# Substitutions in a nanobody against a Corynebacterium HNH nuclease domain protein

The surface this nanobody covers is made of short strands, neighbouring helices and loops, with a mixture of hydrophobic, polar and positively charged side chains. It belongs to an HNH nuclease domain-containing protein from Corynebacterium, of which the sequence here may be one domain. Every structure and binding effect described is computed, and none has been measured.

Target sequence: MIIFKEIPGYSRYEVSNKGQVRRKEDGSLLEGGLSSQGYPKVKLTNEDGDRKDENVHVLEARAFYGVVPGGYVTHLNGNKTDNRLGNLRYVVSDPVQAQRAFQRALRERRPRAVRHGDGL

Starting nanobody: QVQLAESGGGLVQPGGSLRLSCSASGGTSGISTMGWYRQAPGKQRELVASIDLIFGDITNYADSVKGRFTISRDNVEKRVYLEMNNLKPEDTAVYYCNADIGPFVYWGQGTQVTVSS

Folding the sequences together gives this model.
């Protein structure tokens, strides 16, 4: 099943769990070729209007797994063009500490309760 | 830091057997899955076998190794084994252990398995 999520920092675009990138406005898919290191890329316009080259696997990991500062995104099978989500992982210098920070960040992103005059 | 150490590779004749071992050391809490991948020259890395350490040791195997390879684990420590029986020349590859603390992964350095007469 193909699922699309909004790309952090690029609110006009979505990325799928199969490495497809589309515009939210009309659902049109983007094509961008490969980076010099062999990764699929796209050129996106950010919220400031700047056009940037972005590696699809990085956008996909950020959308589905969340942003991990300092983390590299790798392909488990070594195939740089195989952007199925199950093939993508973050690699960091301390995976256990990164996992703890990741879980903490997930808890802190929960919606905050609205304060009410009739609240408890 | 977490480090993975593979051992047990080598040269074996077709039909032979090998047992690979992988141990995780350092901060190993949170590892949910350990597994073996292999990469032959000119081919992409492929899953060989994996074991889920949290939910009752659920295993998964590549079709090419089902019935010949068995993944297992040490009940106490973060260590897994790959028992490889009836080895074939097409099993020749570097075998990598990995450990998944999703969405994070780390890899061992690899151990060579060569099946040749």
């Amino acid at each position: 099943m193909i699922i699309f999520k909004e790309i952090p920092g690029y609110s006009r675009y979505e990325v799928s769990n199969k490495g497809q990138v589309r515009r939210k406005e009309d659902g049109s898919l983007l094509e961008g070729g490969l980076s010099s290191q062999g990764y699929p890329k796209v050129k996106l316009t950010n919220e400031d209007g700047d056009r940037k080259d972005e590696n699809v696997h990085v956008l996909e990991a950020r959308a589905f797994y969340g942003v991990v500062p300092g983390g590299y995104v790798t392909h488990l099978n070594g195939n740089k063009t195989d952007n199925r989500l199950g093939n993508l992982r973050y690699v960091v210098s301390d995976p256990v500490q990164a996992q703890r920070a990741f879980q903490r960040a997930l808890r802190e992103r929960r919606p905050r309760a609205v304060r009410h005059g009739d609240g408890l | 830091q977490v480090q993975l150490a593979e051992s047990g590779g080598g040269l074996v004749q077709p039909g032979g057997s090998l047992r690979l071992s992988c141990s995780a050391s350092g901060g190993t809490s949170g590892i949910s899955t350990m597994g073996w991948y292999r990469q032959a020259p000119g081919k992409q890395r492929e899953l060989v076998a994996s074991i889920d350490l949290i939910f009752g040791d659920i295993t998964n195997y590549a079709d090419s190794v089902k019935g010949r390879f068995t993944i297992s684990r040490d009940n106490v420590e973060k260590r897994v084994y790959l028992e490889m029986n009836n080895l074939k020349p097409e099993d020749t590859a570097v075998y990598y252990c990995n450990a998944d603390i999703g969405p994070f992964v780390y890899w061992g350095q690899g151990t060579q398995v060569t099946v040749s007469s």

Residues are numbered sequentially along each chain, without an antibody numbering scheme. Substitutions are always in the nanobody, whose variable loops are CDR1, CDR2 and CDR3. Each variant is built from and compared with the reference, the best design so far.

1. The first variant changes G to L at position 30, in CDR1, and I to T at position 54, in CDR2. The starting design cannot be placed reliably on the target, so the old contacts are unknown. The pair is predicted to leave the nanobody a stronger binder, and this variant becomes the reference. L30 grazes the target's Q99, while T54 finds no lasting partner. These sparse contacts explain little, and neither substitution can be credited alone.

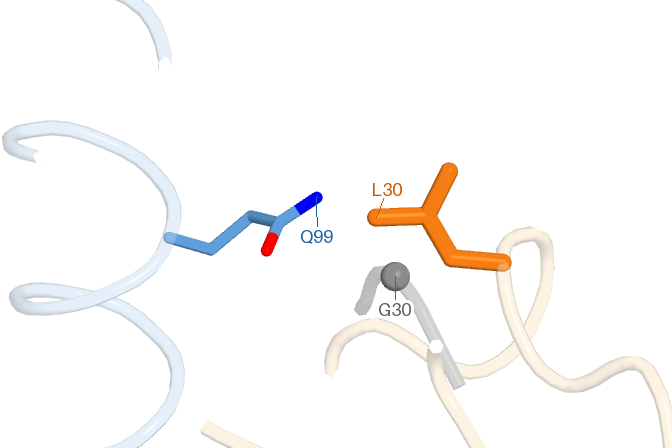
G to L at position 30 beside the target's Q99, with the old side chain gray, the new one orange and target residues blue. Here and below, any dashes link polar atoms that lie close in one sampled model; the description keeps to bonds found in a majority of the models.

2. V to D at position 105 alters a CDR3 residue that rests against the target's L76 and R89 and forms a backbone hydrogen bond with its Y90. If this substitution goes ahead, the reference is expected to be by far the better binder. The variant has no dependable placement. Although an arginine is nearby, valine probably fits against leucine and the arginine's hydrocarbon stem, where burying a charge would be costly.

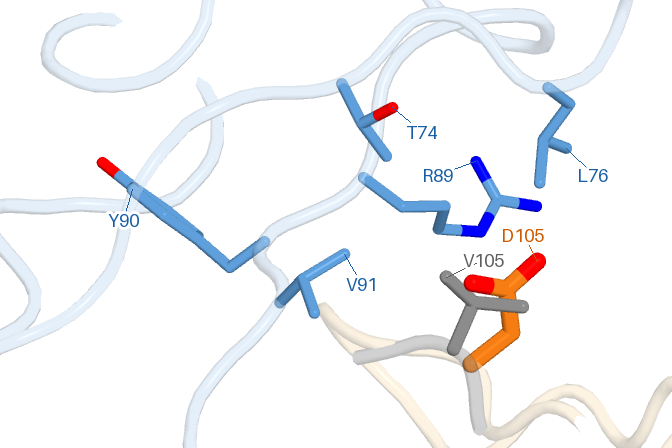
V to D at position 105, overlaid on the reference pose, with the target's L76, R89 and Y90.

3. Next come P to Y at position 103 and V to Q at position 105. P103, also in CDR3, touches the target's Y65, Y90 and F102, and V105 its L76 and R89; both hydrogen-bond to the Y90 backbone. As a variant of the reference, this is a much weaker binder in the prediction, and its position is uncertain. A bulky ring or a polar amide could each disturb the strand-like backbone pairing.

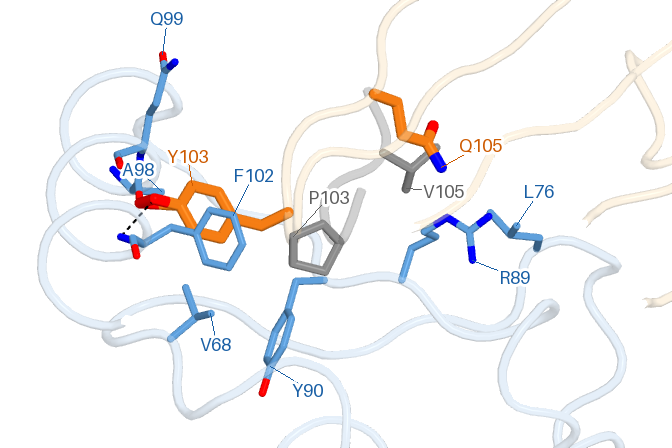
P to Y at position 103 and V to Q at position 105, near the target's L76, R89, Y90 and F102.

4. In CDR3, I to V at position 101 accompanies Y to W at position 106. I101 brushes the target's Q99, and Y106 leans on its P95. The substitutions leave a predicted binder about as good as the reference, which stays. V101 now meets the target's F102, and W106 just reaches its A98. Both keep their chemical character, so one modest contact may simply replace another.

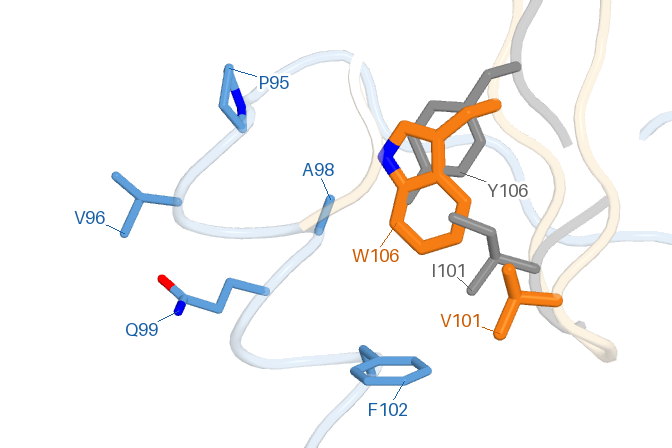
I to V at position 101 and Y to W at position 106, with the target's P95, A98, Q99 and F102.

5. This variant has P to I at position 103 and F to V at position 104. P103 holds its backbone bond and aromatic contacts, while F104 spreads across the target's V68, Y90, V92, A98, Q99 and F102. With both in place, the reference is roughly matched in predicted binding and is retained. I103 keeps the bond and touches the target's Y65, Y90 and A105, while V104 touches only Y90. The nanobody's G102 gains a backbone hydrogen bond to the target's R89, perhaps offsetting lost packing.

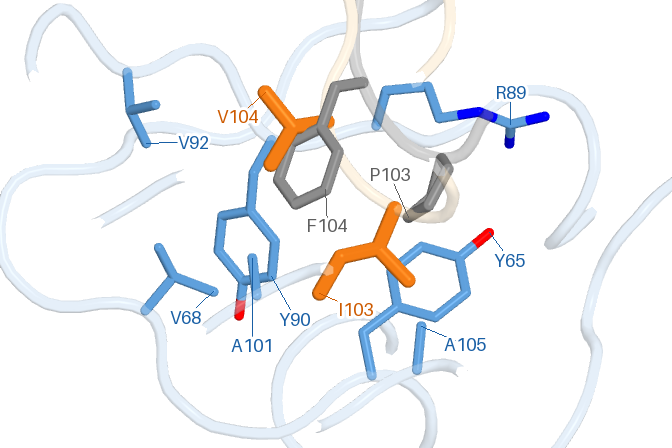
P to I at position 103 and F to V at position 104, with the target's Y65, V68, R89 and Y90.

6. V to L at position 105 adds one carbon to the side chain lying against the target's L76 and R89. Relative to the reference, this variant is modelled as a far weaker binder, and no trustworthy pose emerges. Hydrophobicity alone is apparently insufficient. Valine is compact and branches at its first side-chain carbon, which favors an extended backbone, whereas leucine branches farther out and may crowd the site.

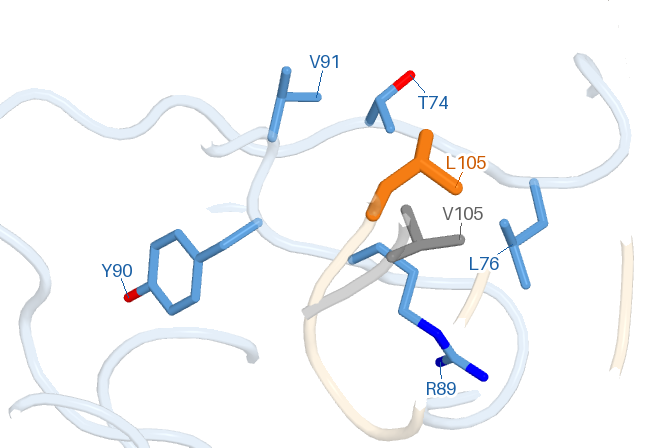
V to L at position 105 among the target's T74, L76, R89 and Y90.

7. D to Q at position 100, in CDR3, is paired with V to T at position 105. D100 forms a salt bridge with the target's R89, which V105 also touches. Together they are predicted to leave the nanobody a weaker binder, with no reliable placement. Glutamine removes the negative charge, and threonine keeps valine's shape but adds a hydroxyl. Either could be responsible.

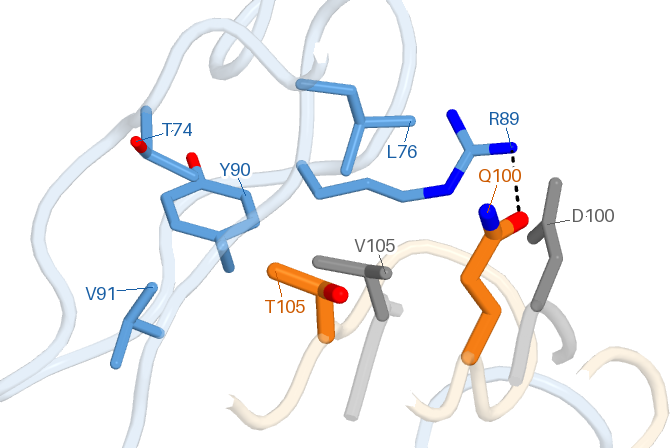
D to Q at position 100 and V to T at position 105, with the target's L76, R89 and Y90.

8. D to E at position 100 lengthens the acid that pairs with the target's R89. If it goes ahead, the reference is outperformed in predicted binding, so E100 is carried forward. The salt bridge remains, and no new partner appears. The extra methylene plausibly lets the charges meet with less strain on the loop.

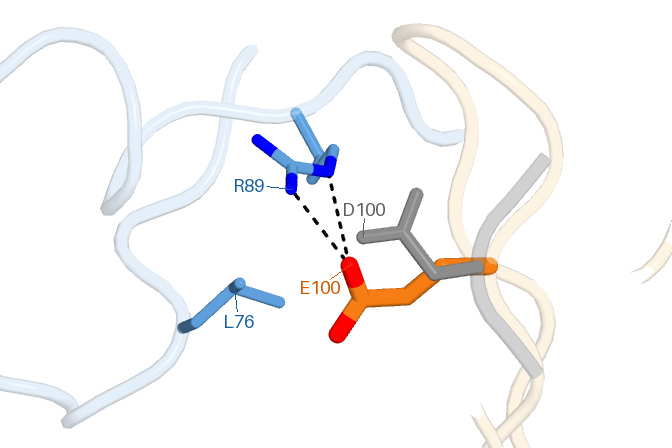
D to E at position 100 beside the target's L76 and R89.

9. L to G at position 30 and E to D at position 100 restore two starting residues. L30 lies against the target's Q99, and E100 bridges to its R89. Compared with the reference, the variant is expected to bind far more weakly. G30 makes no persistent contact, while D100 touches R89 and keeps the bridge. Lost leucine packing and a shorter acid may both contribute.

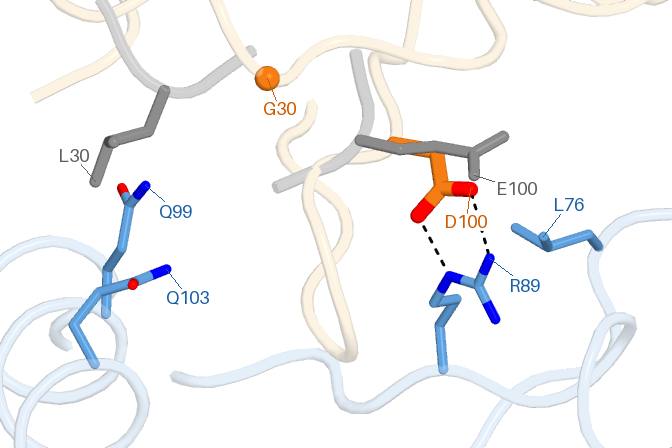
L to G at position 30 and E to D at position 100, with the target's R89 and Q99.

10. G to S at position 102 comes with F to V at position 104, both in CDR3. G102 skims the target's R89, and F104 covers its V68, Y90, A98, Q99 and F102. The pair leaves a stronger predicted binder, which becomes the reference. S102 has no regular partner, and V104 keeps only V68 and Y90. The pose shifts: framework residues Q44 and R45 reach the target's N77, and E100 settles against its R89. Meanwhile the nanobody loses contacts with the target's Q99 and F102 and a hydrogen bond to its H75. The reseating may matter more than the lost contacts.

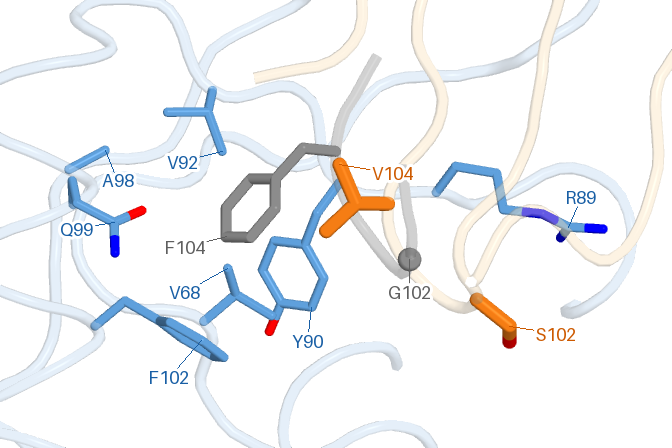
G to S at position 102 and F to V at position 104, with the target's V68, R89, Y90 and F102.

11. V to M at position 104 replaces the side chain touching the target's V68 and Y90. With this substitution, the reference is expected to remain much the better binder. M104 meets the target's A98 instead, the pose moves, and the nanobody's Q1 leaves the target's P95. Size alone is an unlikely cause, since phenylalanine was accommodated. Flexible methionine may hold Y90 less well than either valine or a ring.

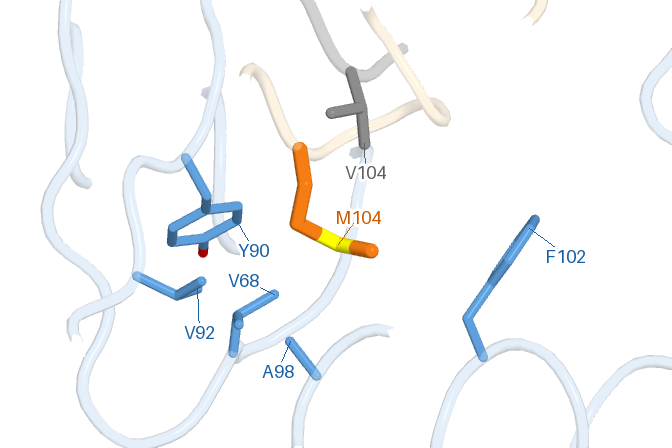
V to M at position 104 with the target's V68, Y90 and A98.

12. P to E at position 103 joins V to P at position 105. P103 sits against the target's Y65 and Y90, V105 against its L76 and R89, and both bond to the Y90 backbone. As a variant of the reference, this is a far poorer binder by prediction and cannot be placed with confidence. Proline lacks a backbone NH to donate, and glutamate brings charge to an aromatic patch; either might undo the pairing.

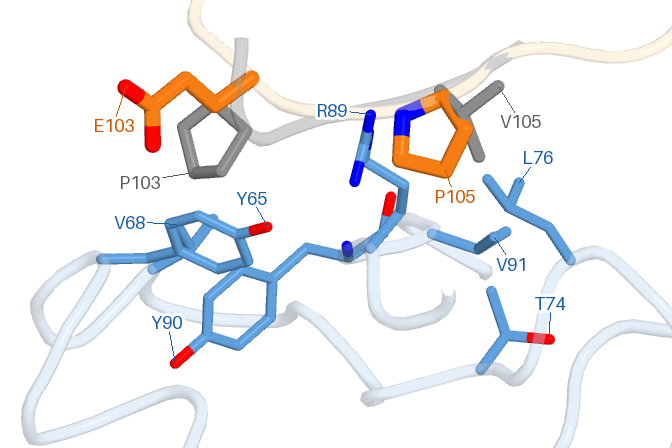
P to E at position 103 and V to P at position 105, overlaid on the reference pose, with the target's Y65, L76, R89 and Y90.

13. S to G at position 102 removes a side chain with no consistent target contact. It is predicted to leave the nanobody a stronger binder and enters the reference. G102 lightly touches the target's A113, and the pose shifts. Framework residues Y37 and L47 gain the target's H116, T54 hydrogen-bonds to its R112, and V104 lets go of its V68. Glycine's backbone freedom may permit this seating. The design now differs from variant 8 only by V104, so valine accounts for the net predicted gain since then.

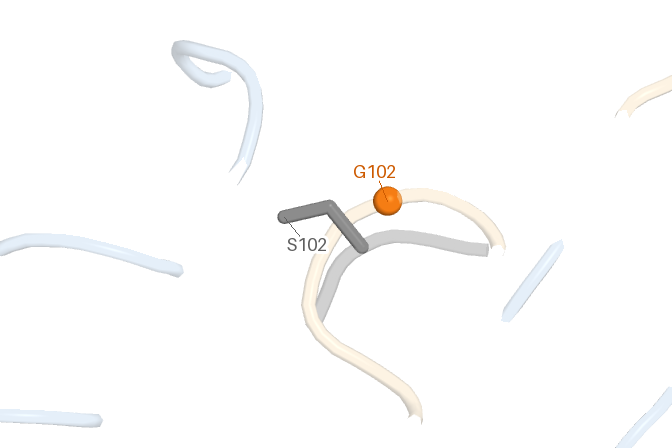
S to G at position 102, with the old nanobody laid onto the new pose and no target residue close enough to draw.

14. E to D at position 100, this time alone, shortens the acid that lies along the target's R89 and bridges to it. If it goes ahead, the reference is by far the better predicted binder. D100 keeps both interactions, but the pose moves. P103 gains the target's A105, while Y37 and L47 lose its H116 and Q44 loses its N77. The shorter acid seems to maintain the bridge at the expense of framework contacts.

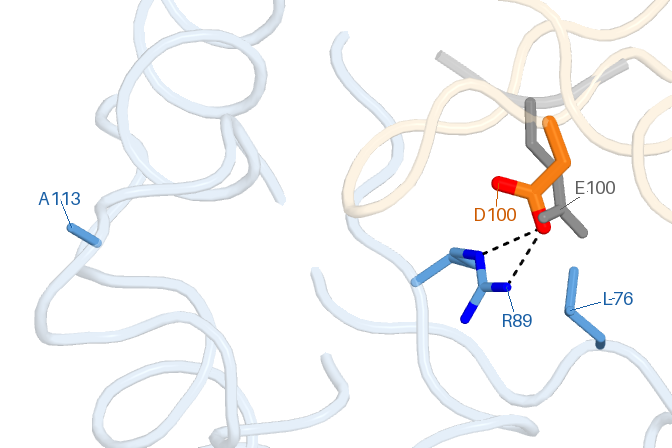
E to D at position 100 with the target's L76, R89 and A113.

15. L to Y at position 30 is combined with P to F at position 103. L30 now rests on the target's F102, and P103 on its Y65 and Y90. Against the reference, this variant is computed to be a weaker binder. Y30 meets the target's Q99 instead. F103 keeps proline's contacts and backbone bond and adds the target's V68, A101 and A105. The added contacts do not explain the decline, which could come from either substitution.

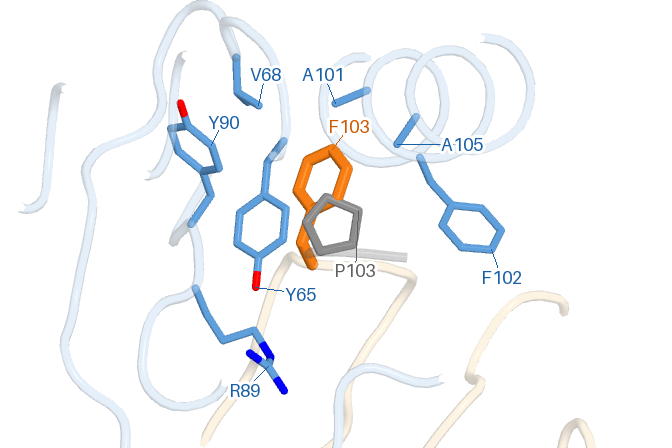
P to F at position 103 with the target's Y65, V68, Y90 and A105.

16. F to S at position 55 removes a CDR2 ring that lies against the target's R112. The substitution leaves the nanobody about equally good in predicted binding, and the reference stands. S55 has no stable partner, T54 loses its hydrogen bond to R112, and Q44 loses its packing with the target's N79. These contacts appear to contribute little.

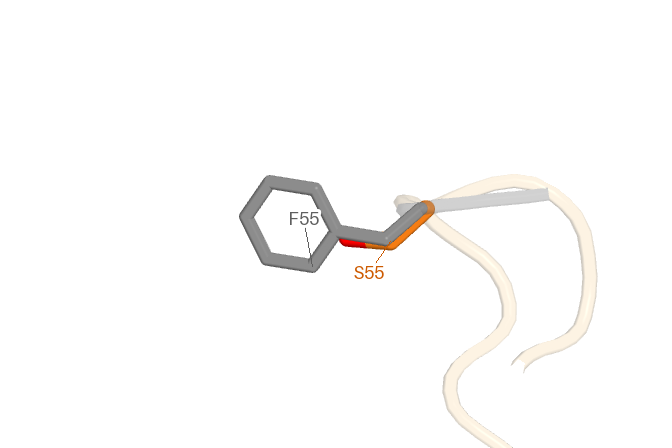
F to S at position 55, with the old nanobody laid onto the new pose and no target residue near enough to show.

17. F to M at position 55 accompanies V to M at position 105. F55 touches the target's R112, and V105 its L76, R89 and Y90 backbone. With both substitutions, the reference is expected to be much the better binder. M55 has no steady partner, and M105 keeps valine's contacts, but in a different pose. Since serine was tolerated at 55, the longer side chain at 105 is the likelier cause, though it is not tested alone.

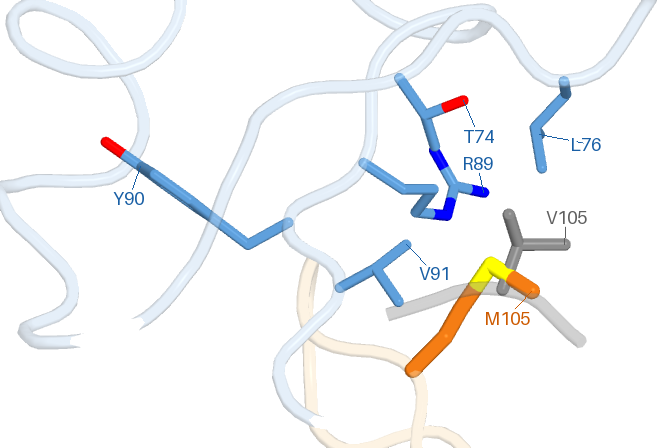
V to M at position 105 among the target's T74, L76, R89 and Y90.

The best design overall is variant 13, which carries L30, T54, E100 and V104. Its interface is modelled with confidence, and it is predicted to bind far better than the start.

Final nanobody: QVQLAESGGGLVQPGGSLRLSCSASGGTSLISTMGWYRQAPGKQRELVASIDLTFGDITNYADSVKGRFTISRDNVEKRVYLEMNNLKPEDTAVYYCNAEIGPVVYWGQGTQVTVSS

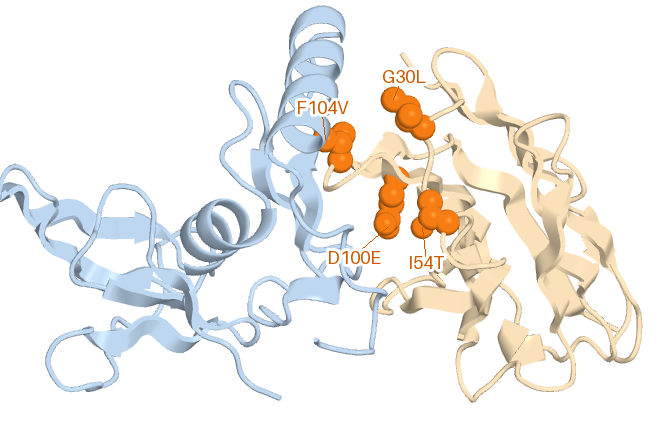
The final complex, with the target pale blue, the nanobody pale orange and side chains that differ from the start as orange spheres.

The predictions favor a CDR3 that pairs with the backbone of the target's Y90 through positions 103 and 105. Position 105 appears to need valine, compact and nonpolar, against the target's L76 and R89; every variant replacing it fares worse. Position 100 favors glutamate, which probably reaches R89 with better geometry than aspartate. Proline suits 103, beside the target's Y65 and Y90, with isoleucine tolerated in one combination. Valine is preferred at 104, and glycine over serine at 102.

Around this core, the nanobody's L30 and I101 meet the target's F102, and its framework covers the target's L76, N77, N79 and H116. Position 55 seems more forgiving. The predictions argue against charge or extra length at 105, methionine at 104 and a shorter acid at 100, and they give no reason to add bulk merely to touch more of the target.